# Interface mutations in a nanobody designed against a plant lipoyl-binding domain

The nanobody covered a patch of small and hydrophobic side chains on the target's strands, bordered by an acidic loop and a short helix near the C terminus. The target was a lipoyl-binding domain-containing protein from flowering plants (Mesangiospermae), possibly represented here by only one domain.

Target sequence: MGTSLIPSSSKLSRNPNSFPPLHRNKPLIQAKIREIFMPALSSTMTEGKIVSWVKSEGDKLSKGESVVVVESDKADMDVETFYDDYLAAIMVDEGGVAAVGSAIAFLAETEEIS

Starting nanobody sequence: QVQLVESGGGLVRTGGSLRLSCAASGSNSRYFLMKWYRQAPGLQREWIATIYPNGNTDYASSVEGRFTGSRENEETVYLYLNNLEPEDTAVYYCEVIDLMEAEDYWGQGTQVTVSS

The predicted pose of the binder on its target:
């Protein structure tokens, strides 16, 4: 569960049995979806501003790679991913403001098999 | 509870085109990751395309250049099937992943038949 798998592409093979079973409608692994939250970059910060997204929806992310730059007390700070993931959705666009601790993006553990 | 409606399948001649649609309803989510698959008789289900919430797309190499996915709105995507060949004959399925609820839904499929 906690181990990232090979990202899918047309060249990569994947076990087709990883599709959901026909008699189950809900995915077994809700942990396939992770969130990035607006970080608390100072003790008084209640919200932050998205300066820029370094990645686009669908991009592969490597552990330690910058995903988004946020504004903290007039200083820009990179927010890095802790896992090999894919950027599944951006929730707060560039220039947008989000409360500390609110979700700003969805990540997917793997790029679902091609 | 999300309801999925796939449509647009049918019978076409080789070289023809079709537009498939997948519409998700019944959720307040605005973040649907939507995917297309197909399954030909006797074969395993094959991923074809992913359409991200912002409209970005990824394709399997088997269809890249011939098939085009697009997002009409938060709930509806299309798959344009161009230059169809008999080997594209399959049931085409839409999968919708509701990113906010972390839930996965599948449609019943729509048949595409390409005659020579």
């Amino acid at each position: 569960m906690g181990t990232s798998l090979i990202p899918s592409s047309s060249k990569l093979s994947r076990n087709p049995n990883s599709f959901p079973p026909l008699h189950r409608n809900k995915p077994l692994i809700q942990a396939k979806i992770r969130e990035i939250f607006m970080p608390a970059l100072s003790s008084t910060m209640t919200e932050g501003k998205i300066v820029s997204w370094v990645k686009s929806e669908g991009d592969k992310l490597s552990k330690g790679e910058s995903v988004v730059v946020v504004e903290s007390d007039k200083a820009d700070m990179d927010v890095e991913t802790f896992y090999d993931d894919y950027l599944a959705a951006i929730m707060v666009d560039e220039g947008g403001v989000a409360a500390v601790g609110s979700a700003i993006a969805f990540l997917a553990e793997t790029e679902e098999i091609s | 509870q999300v309801q999925l409606v796939e449509s647009g399948g049918g019978l076409v001649r080789t070289g023809g085109s079709l537009r498939l649609s997948c519409a998700a309803s019944g959720s307040n989510s605005r973040y649907f990751l939507m995917k297309w698959y197909r399954q030909a008789p006797g074969l395993q289900r094959e991923w074809i395309a992913t359409i991200y919430p912002n409209g970005n797309t990824d394709y399997a190499s088997s269809v890249e250049g011939r098939f085009t996915g697009s997002r009409e709105n938060e709930e509806t995507v299309y798959l344009y099937l161009n230059n169809l060949e008999p080997e594209d004959t399959a049931v085409y399925y839409c999968e919708v992943i509701d990113l906010m609820e972390a839930e996965d839904y599948w449609g019943q499929g729509t048949q595409v038949t390409v005659s020579s």

All structures and binding effects were obtained by computation, and none was measured. Numbering is sequential along each chain rather than by an antibody scheme. Mutations were made in the binder, and each variant was compared with its parent sequence, the best design up to that point.

## M to Y at position 100

Against the parent sequence, M to Y at position 100 was predicted to leave a much poorer binder. In CDR3, M100 had rested against target F106, whereas the variant could not be placed reliably on the target. A broad, rigid ring may have been too bulky there. M100 was retained.

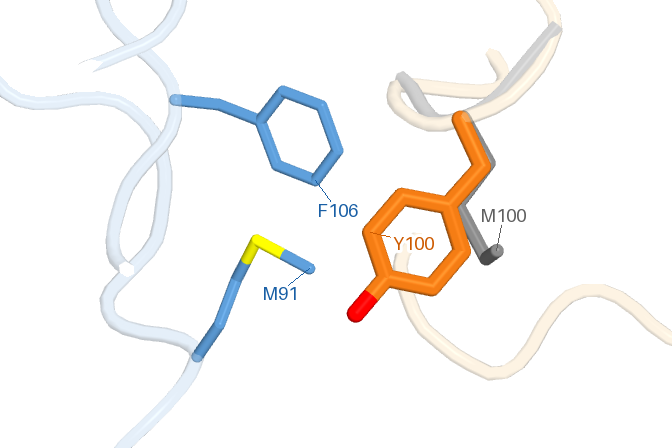
M to Y at position 100, overlaid on the parent's pose near target M91 and F106, with the old side chain gray, the new one orange and target residues blue. In every panel, a dashed line is a polar contact in that particular model; the text goes by what most predictions agree on, which may be fewer bonds.

## Y to R at position 31 and I to V at position 97

After Y to R at position 31 and I to V at position 97, predicted affinity was lower. In CDR1, Y31 had packed against target M91 and F106. In a shifted pose, R31 kept M91, hydrogen-bonded to the target's I90 backbone and formed a salt bridge with D93, but lost F106. In CDR3, I97 had lacked a persistent contact, and V97 only grazed target I33. Binder L99 also left target A88. Lost hydrophobic packing may have outweighed the new polar bonds, although the mutations' effects could not be separated. Neither was kept.

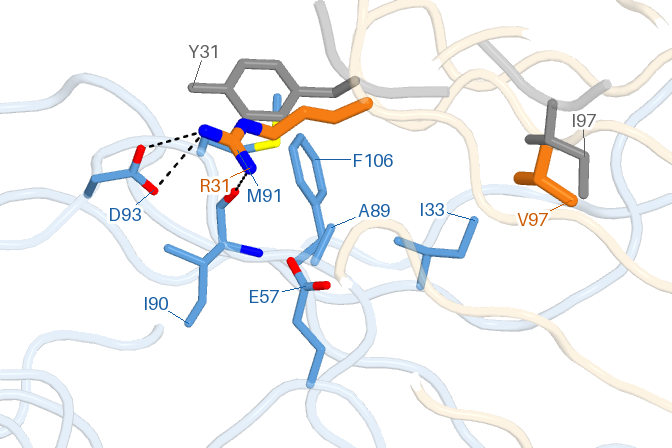
Y to R at position 31 and I to V at position 97, with target residues including I33, I90, M91, D93 and F106.

## N to R at position 54

With N to R at position 54, binding was expected to be stronger than the parent's. In CDR2, N54 had lain against target E57 and hydrogen-bonded to it through the backbone. R54 preserved both interactions as the pose adjusted, while adding packing against target I90 and salt bridges with E57 and D93. Its length and positive charge apparently suited this acidic edge. This variant became the parent sequence.

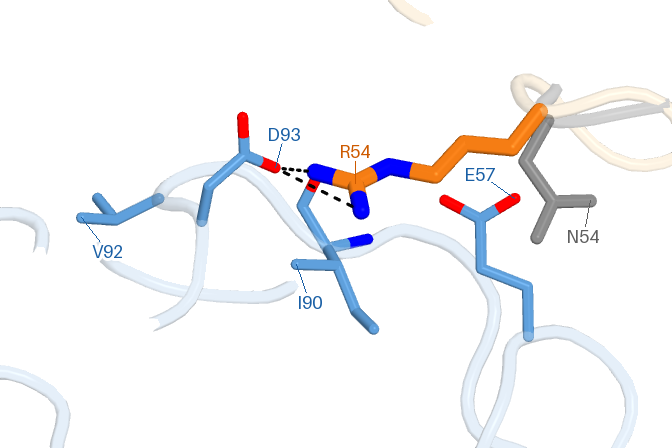
N to R at position 54, with target E57, I90, V92 and D93.

## R to F at position 54

The computed comparison put R to F at position 54 far behind the parent. No dependable pose emerged. Phenylalanine cannot form the salt bridges that R54 made with target E57 and D93, and its nonpolar ring probably fitted poorly between these carboxylates. R54 stayed.

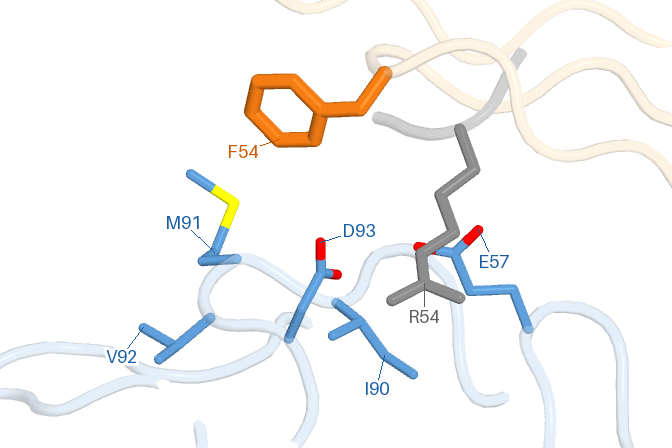
R to F at position 54, with target E57, I90, M91, V92 and D93.

## A to L at position 102 and Y to F at position 105

In terms of predicted binding, A to L at position 102 with Y to F at position 105 was neither a gain nor a loss. Both lay in CDR3. A102 had brushed target Q30 and I33, and L102 packed against these and I29 in a shifted pose. Position 105 made no lasting contact with either side chain. The added packing brought no evident benefit, and the parent was unchanged.

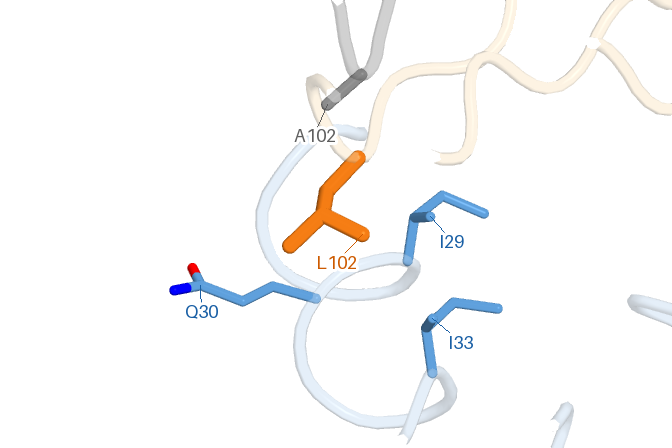
A to L at position 102, with target I29, Q30 and I33.

## D to H at position 58

Relative to the parent, D to H at position 58 was predicted to give a better binder. In CDR2, D58 had scarcely reached target G58, whereas H58 packed against it. Binder D104 also gained contact with target I29. Glycine leaves backbone exposed for a flat ring to cover, and removing a negative charge near target E57 may also have helped. H58 joined R54 in the parent sequence.

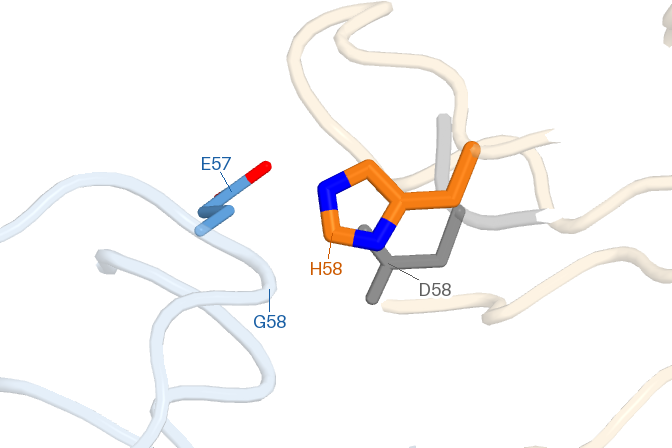
D to H at position 58, with target E57 and G58.

## R to V at position 54 and A to N at position 102

Following R to V at position 54 and A to N at position 102, modelled affinity fell sharply. V54 kept the backbone hydrogen bond and packing with target E57, but lost both salt bridges and all contact with I90. N102 lay against target I33, where A102 had been touching I29 and Q30, and the pose moved. Losing arginine was a plausible cause, consistent with the other substitutions at position 54, but N102 may have contributed. Both mutations were discarded.

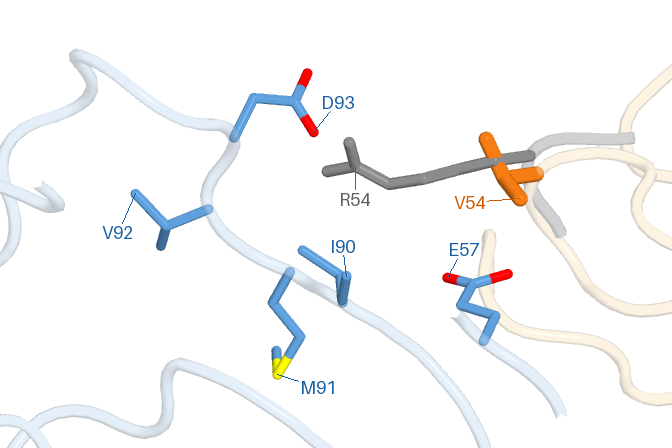
R to V at position 54, with target E57, I90, M91, V92 and D93.

## Y to H at position 52 and I to A at position 97

For Y to H at position 52 with I to A at position 97, much weaker binding was expected. In CDR2, Y52 had packed against target E57, G58 and S114 and hydrogen-bonded to S114. H52 kept that packing, added target A88 and hydrogen-bonded to its backbone instead. I97 had by then settled against target I113, a contact that A97 lacked. Binder R54 also lost its salt bridge to target E57, and binder L99 left target I33. These losses may explain the result, but could not be assigned to either mutation. The parent was retained.

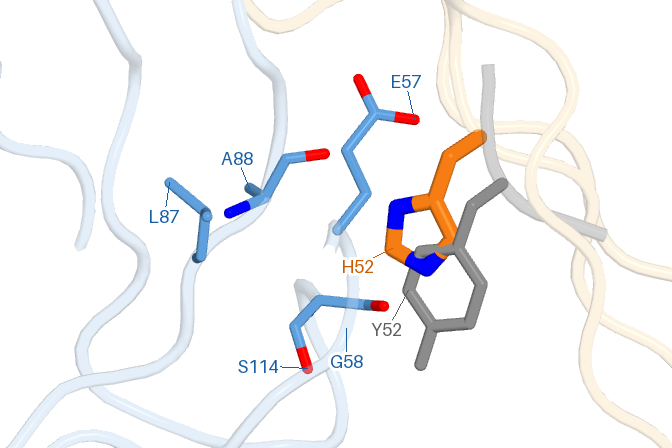
Y to H at position 52, with target E57, G58, L87, A88 and S114.

## P to Y at position 53

P to Y at position 53 compared unfavorably with the parent in the predictions. In CDR2, P53 had contacted target E57 and A89, while Y53 kept only A89. The pose shifted, and binder R54 lost its salt bridge with target E57, although it gained a hydrogen bond to the M91 backbone. Proline's constrained backbone may have helped to orient its neighbor. P53 was kept.

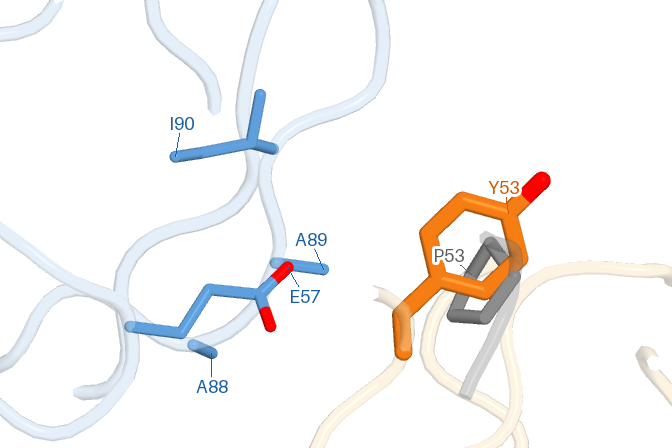
P to Y at position 53, with target E57, A88, A89 and I90.

## Y to S at position 52

For predicted binding, Y to S at position 52 was a step backward. The tyrosine had spanned target E57, G58 and S114, but serine only skimmed E57. As the binder moved, its P53 and R54 met target M91, and R54 lost its backbone hydrogen bond to target E57. Serine was probably too small to support the loop in its earlier position. The mutation was not adopted.

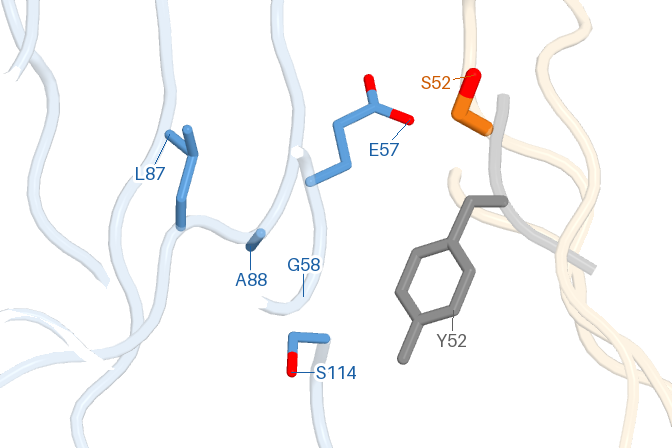
Y to S at position 52, with target E57, G58, L87, A88 and S114.

## Y to F at position 52 and D to S at position 104

Together, Y to F at position 52 and D to S at position 104 were predicted to improve on the parent. F52 gave up target S114, stayed against E57 and G58, and added A88 and I113. In CDR3, S104 lost the contact that D104 had made with target I29. Binder framework residue W47 gained packing against target S114 and a hydrogen bond to the I113 backbone. Removing the hydroxyl may have let the ring sit in more hydrophobic surroundings, but neither mutation was tested alone. Both entered the parent sequence.

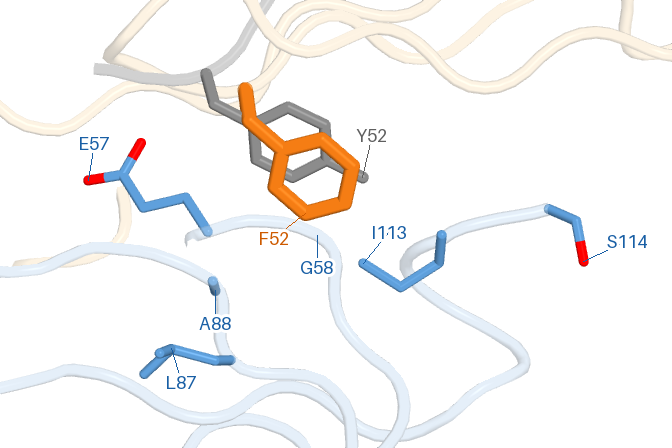
Y to F at position 52, with target E57, G58, L87, A88, I113 and S114.

## M to V at position 100

After M to V at position 100, computed affinity was about the same. Despite a shift in pose, valine packed against target F106 as methionine had. Together with the tyrosine result, this suggested that the site accepted aliphatic side chains more readily than a large ring. The parent kept M100.

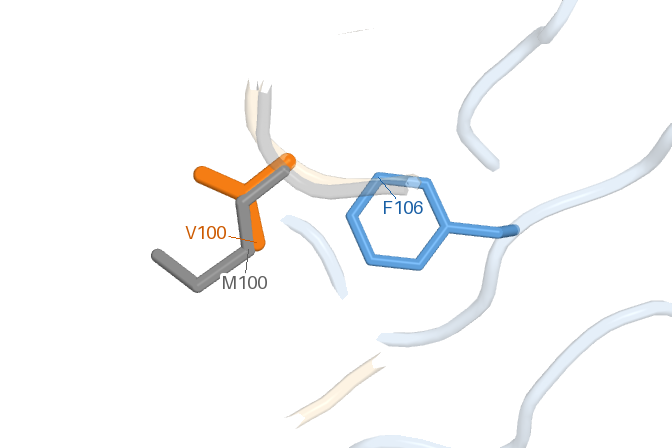
M to V at position 100 beside target F106, with the parent overlaid on the variant's pose.

## E to T at position 101

With E to T at position 101, binding was expected to be on par with the parent's. In CDR3, E101 had made only marginal contact with target R24 and Q30, and T101 had no stable partner. The pose shifted, trading some contacts elsewhere, but this position appeared to contribute little. The mutation was not carried forward.

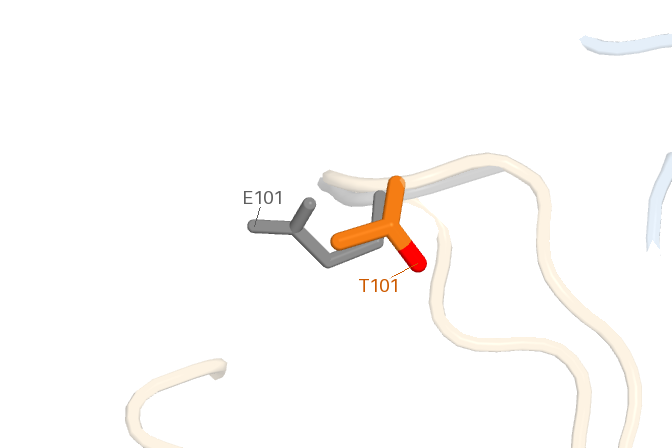
E to T at position 101, with the parent overlaid on the variant's pose and no target residue near enough to be drawn.

## N to A at position 56

The computed comparison placed N to A at position 56 below the parent. In CDR2, N56 had hydrogen-bonded to the backbone of target E57, whereas A56 only brushed E57 and G58. The pose changed, and binder K35 and W47 lost hydrogen bonds to the backbones of target E112 and I113, respectively. A polar side chain may have helped to keep the binder seated. N56 was retained.

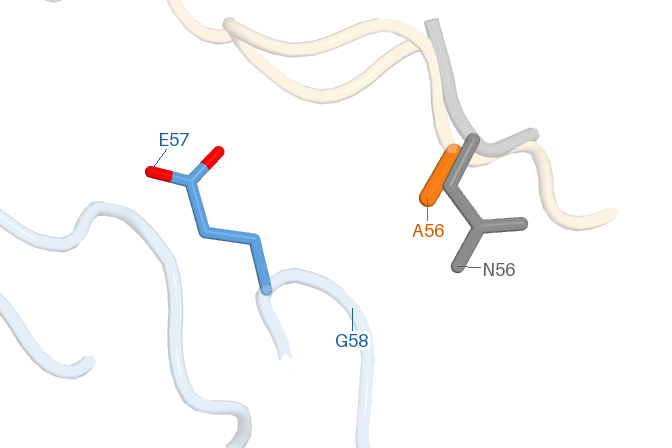
N to A at position 56 near target E57 and G58, with the parent overlaid on the variant's pose.

## N to D at position 56

In predicted binding, N to D at position 56 neither gained nor lost appreciable ground. Like alanine, aspartate lacked the hydrogen bond and only grazed target E57 and G58, but the pose held. That bond alone therefore seemed insufficient to explain the alanine result. The parent sequence stood.

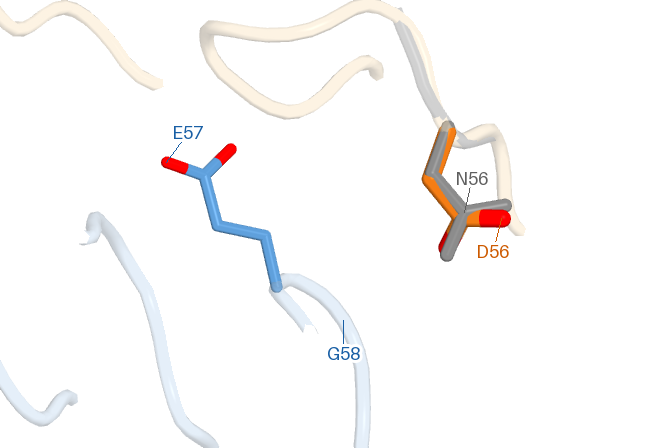
N to D at position 56 near target E57 and G58, with the parent overlaid on the variant's pose.

## N to S at position 56

N to S at position 56 was predicted to leave a binder comparable to the parent. Serine preserved the hydrogen bond to the target's E57 backbone, and binder K35 gained contact with target I113 as the pose shifted. Small polar side chains thus appeared broadly interchangeable here. N56 remained.

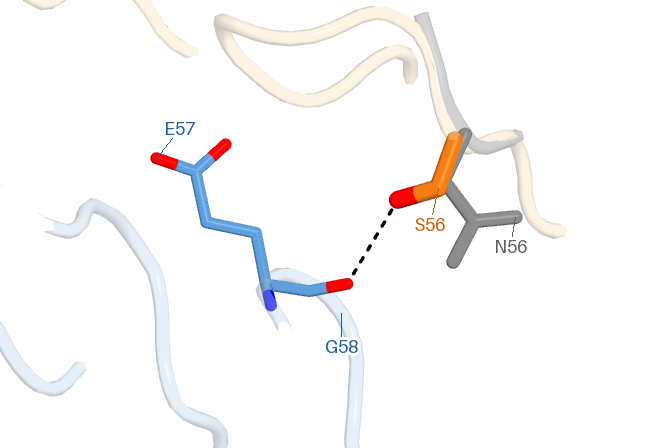
N to S at position 56 near target E57 and G58, with the parent overlaid on the variant's pose.

## Y to N at position 31

After Y to N at position 31, predicted affinity was far lower. Y31 had covered target A89, M91 and F106, while N31 reached only M91. The binder moved, and its W47 and T50 lost their hydrogen bonds to the target's I113 backbone. As with arginine at this position, contact with target F106 disappeared, suggesting that the aromatic ring anchored the binder on this hydrophobic patch. Y31 was kept.

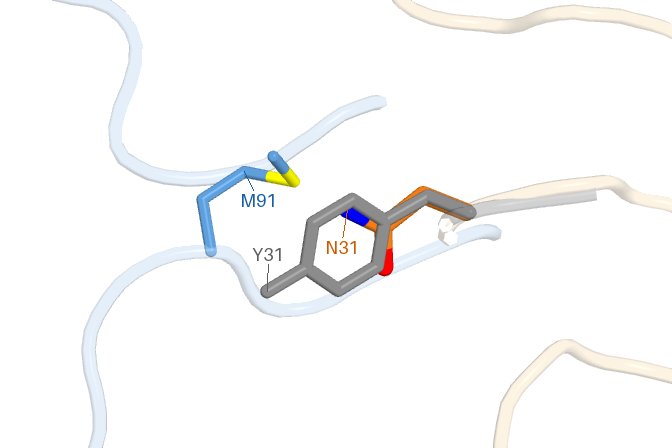
Y to N at position 31 beside target M91, with the parent overlaid on the variant's pose.

## The best design and the target's preferences

The best design carried Y to F at position 52, N to R at position 54, D to H at position 58 and D to S at position 104. It was predicted to bind far better than the starting nanobody, with a confidently modelled interface.

Final nanobody sequence: QVQLVESGGGLVRTGGSLRLSCAASGSNSRYFLMKWYRQAPGLQREWIATIFPRGNTHYASSVEGRFTGSRENEETVYLYLNNLEPEDTAVYYCEVIDLMEAESYWGQGTQVTVSS

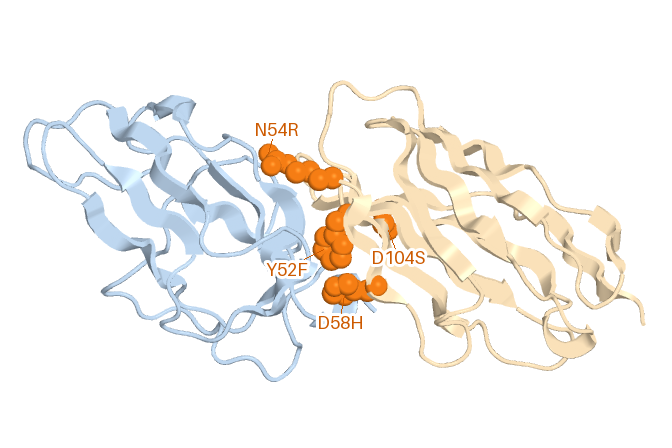
The final complex, with the target pale blue, the binder pale orange and side chains that differ from the start shown as orange spheres.

The predictions favored hydrophobic coverage of the target's strands, with binder Y31 over target A89, M91 and F106, and an aliphatic residue, M or V, at binder position 100. Binder L99 also lay on this surface but was never varied. In CDR2, they favored a large aromatic ring at position 52, proline at 53, arginine at 54 to bridge target E57 and D93, a small polar residue at 56, and histidine at 58 against target G58. Changes at binder positions 101, 102 and 105 offered no predicted gain.

The predictions argued against replacing the ring at binder position 31 with a polar side chain, shrinking position 52 to serine, placing tyrosine at 53 or 100, or using nonpolar residues at 54 or 56.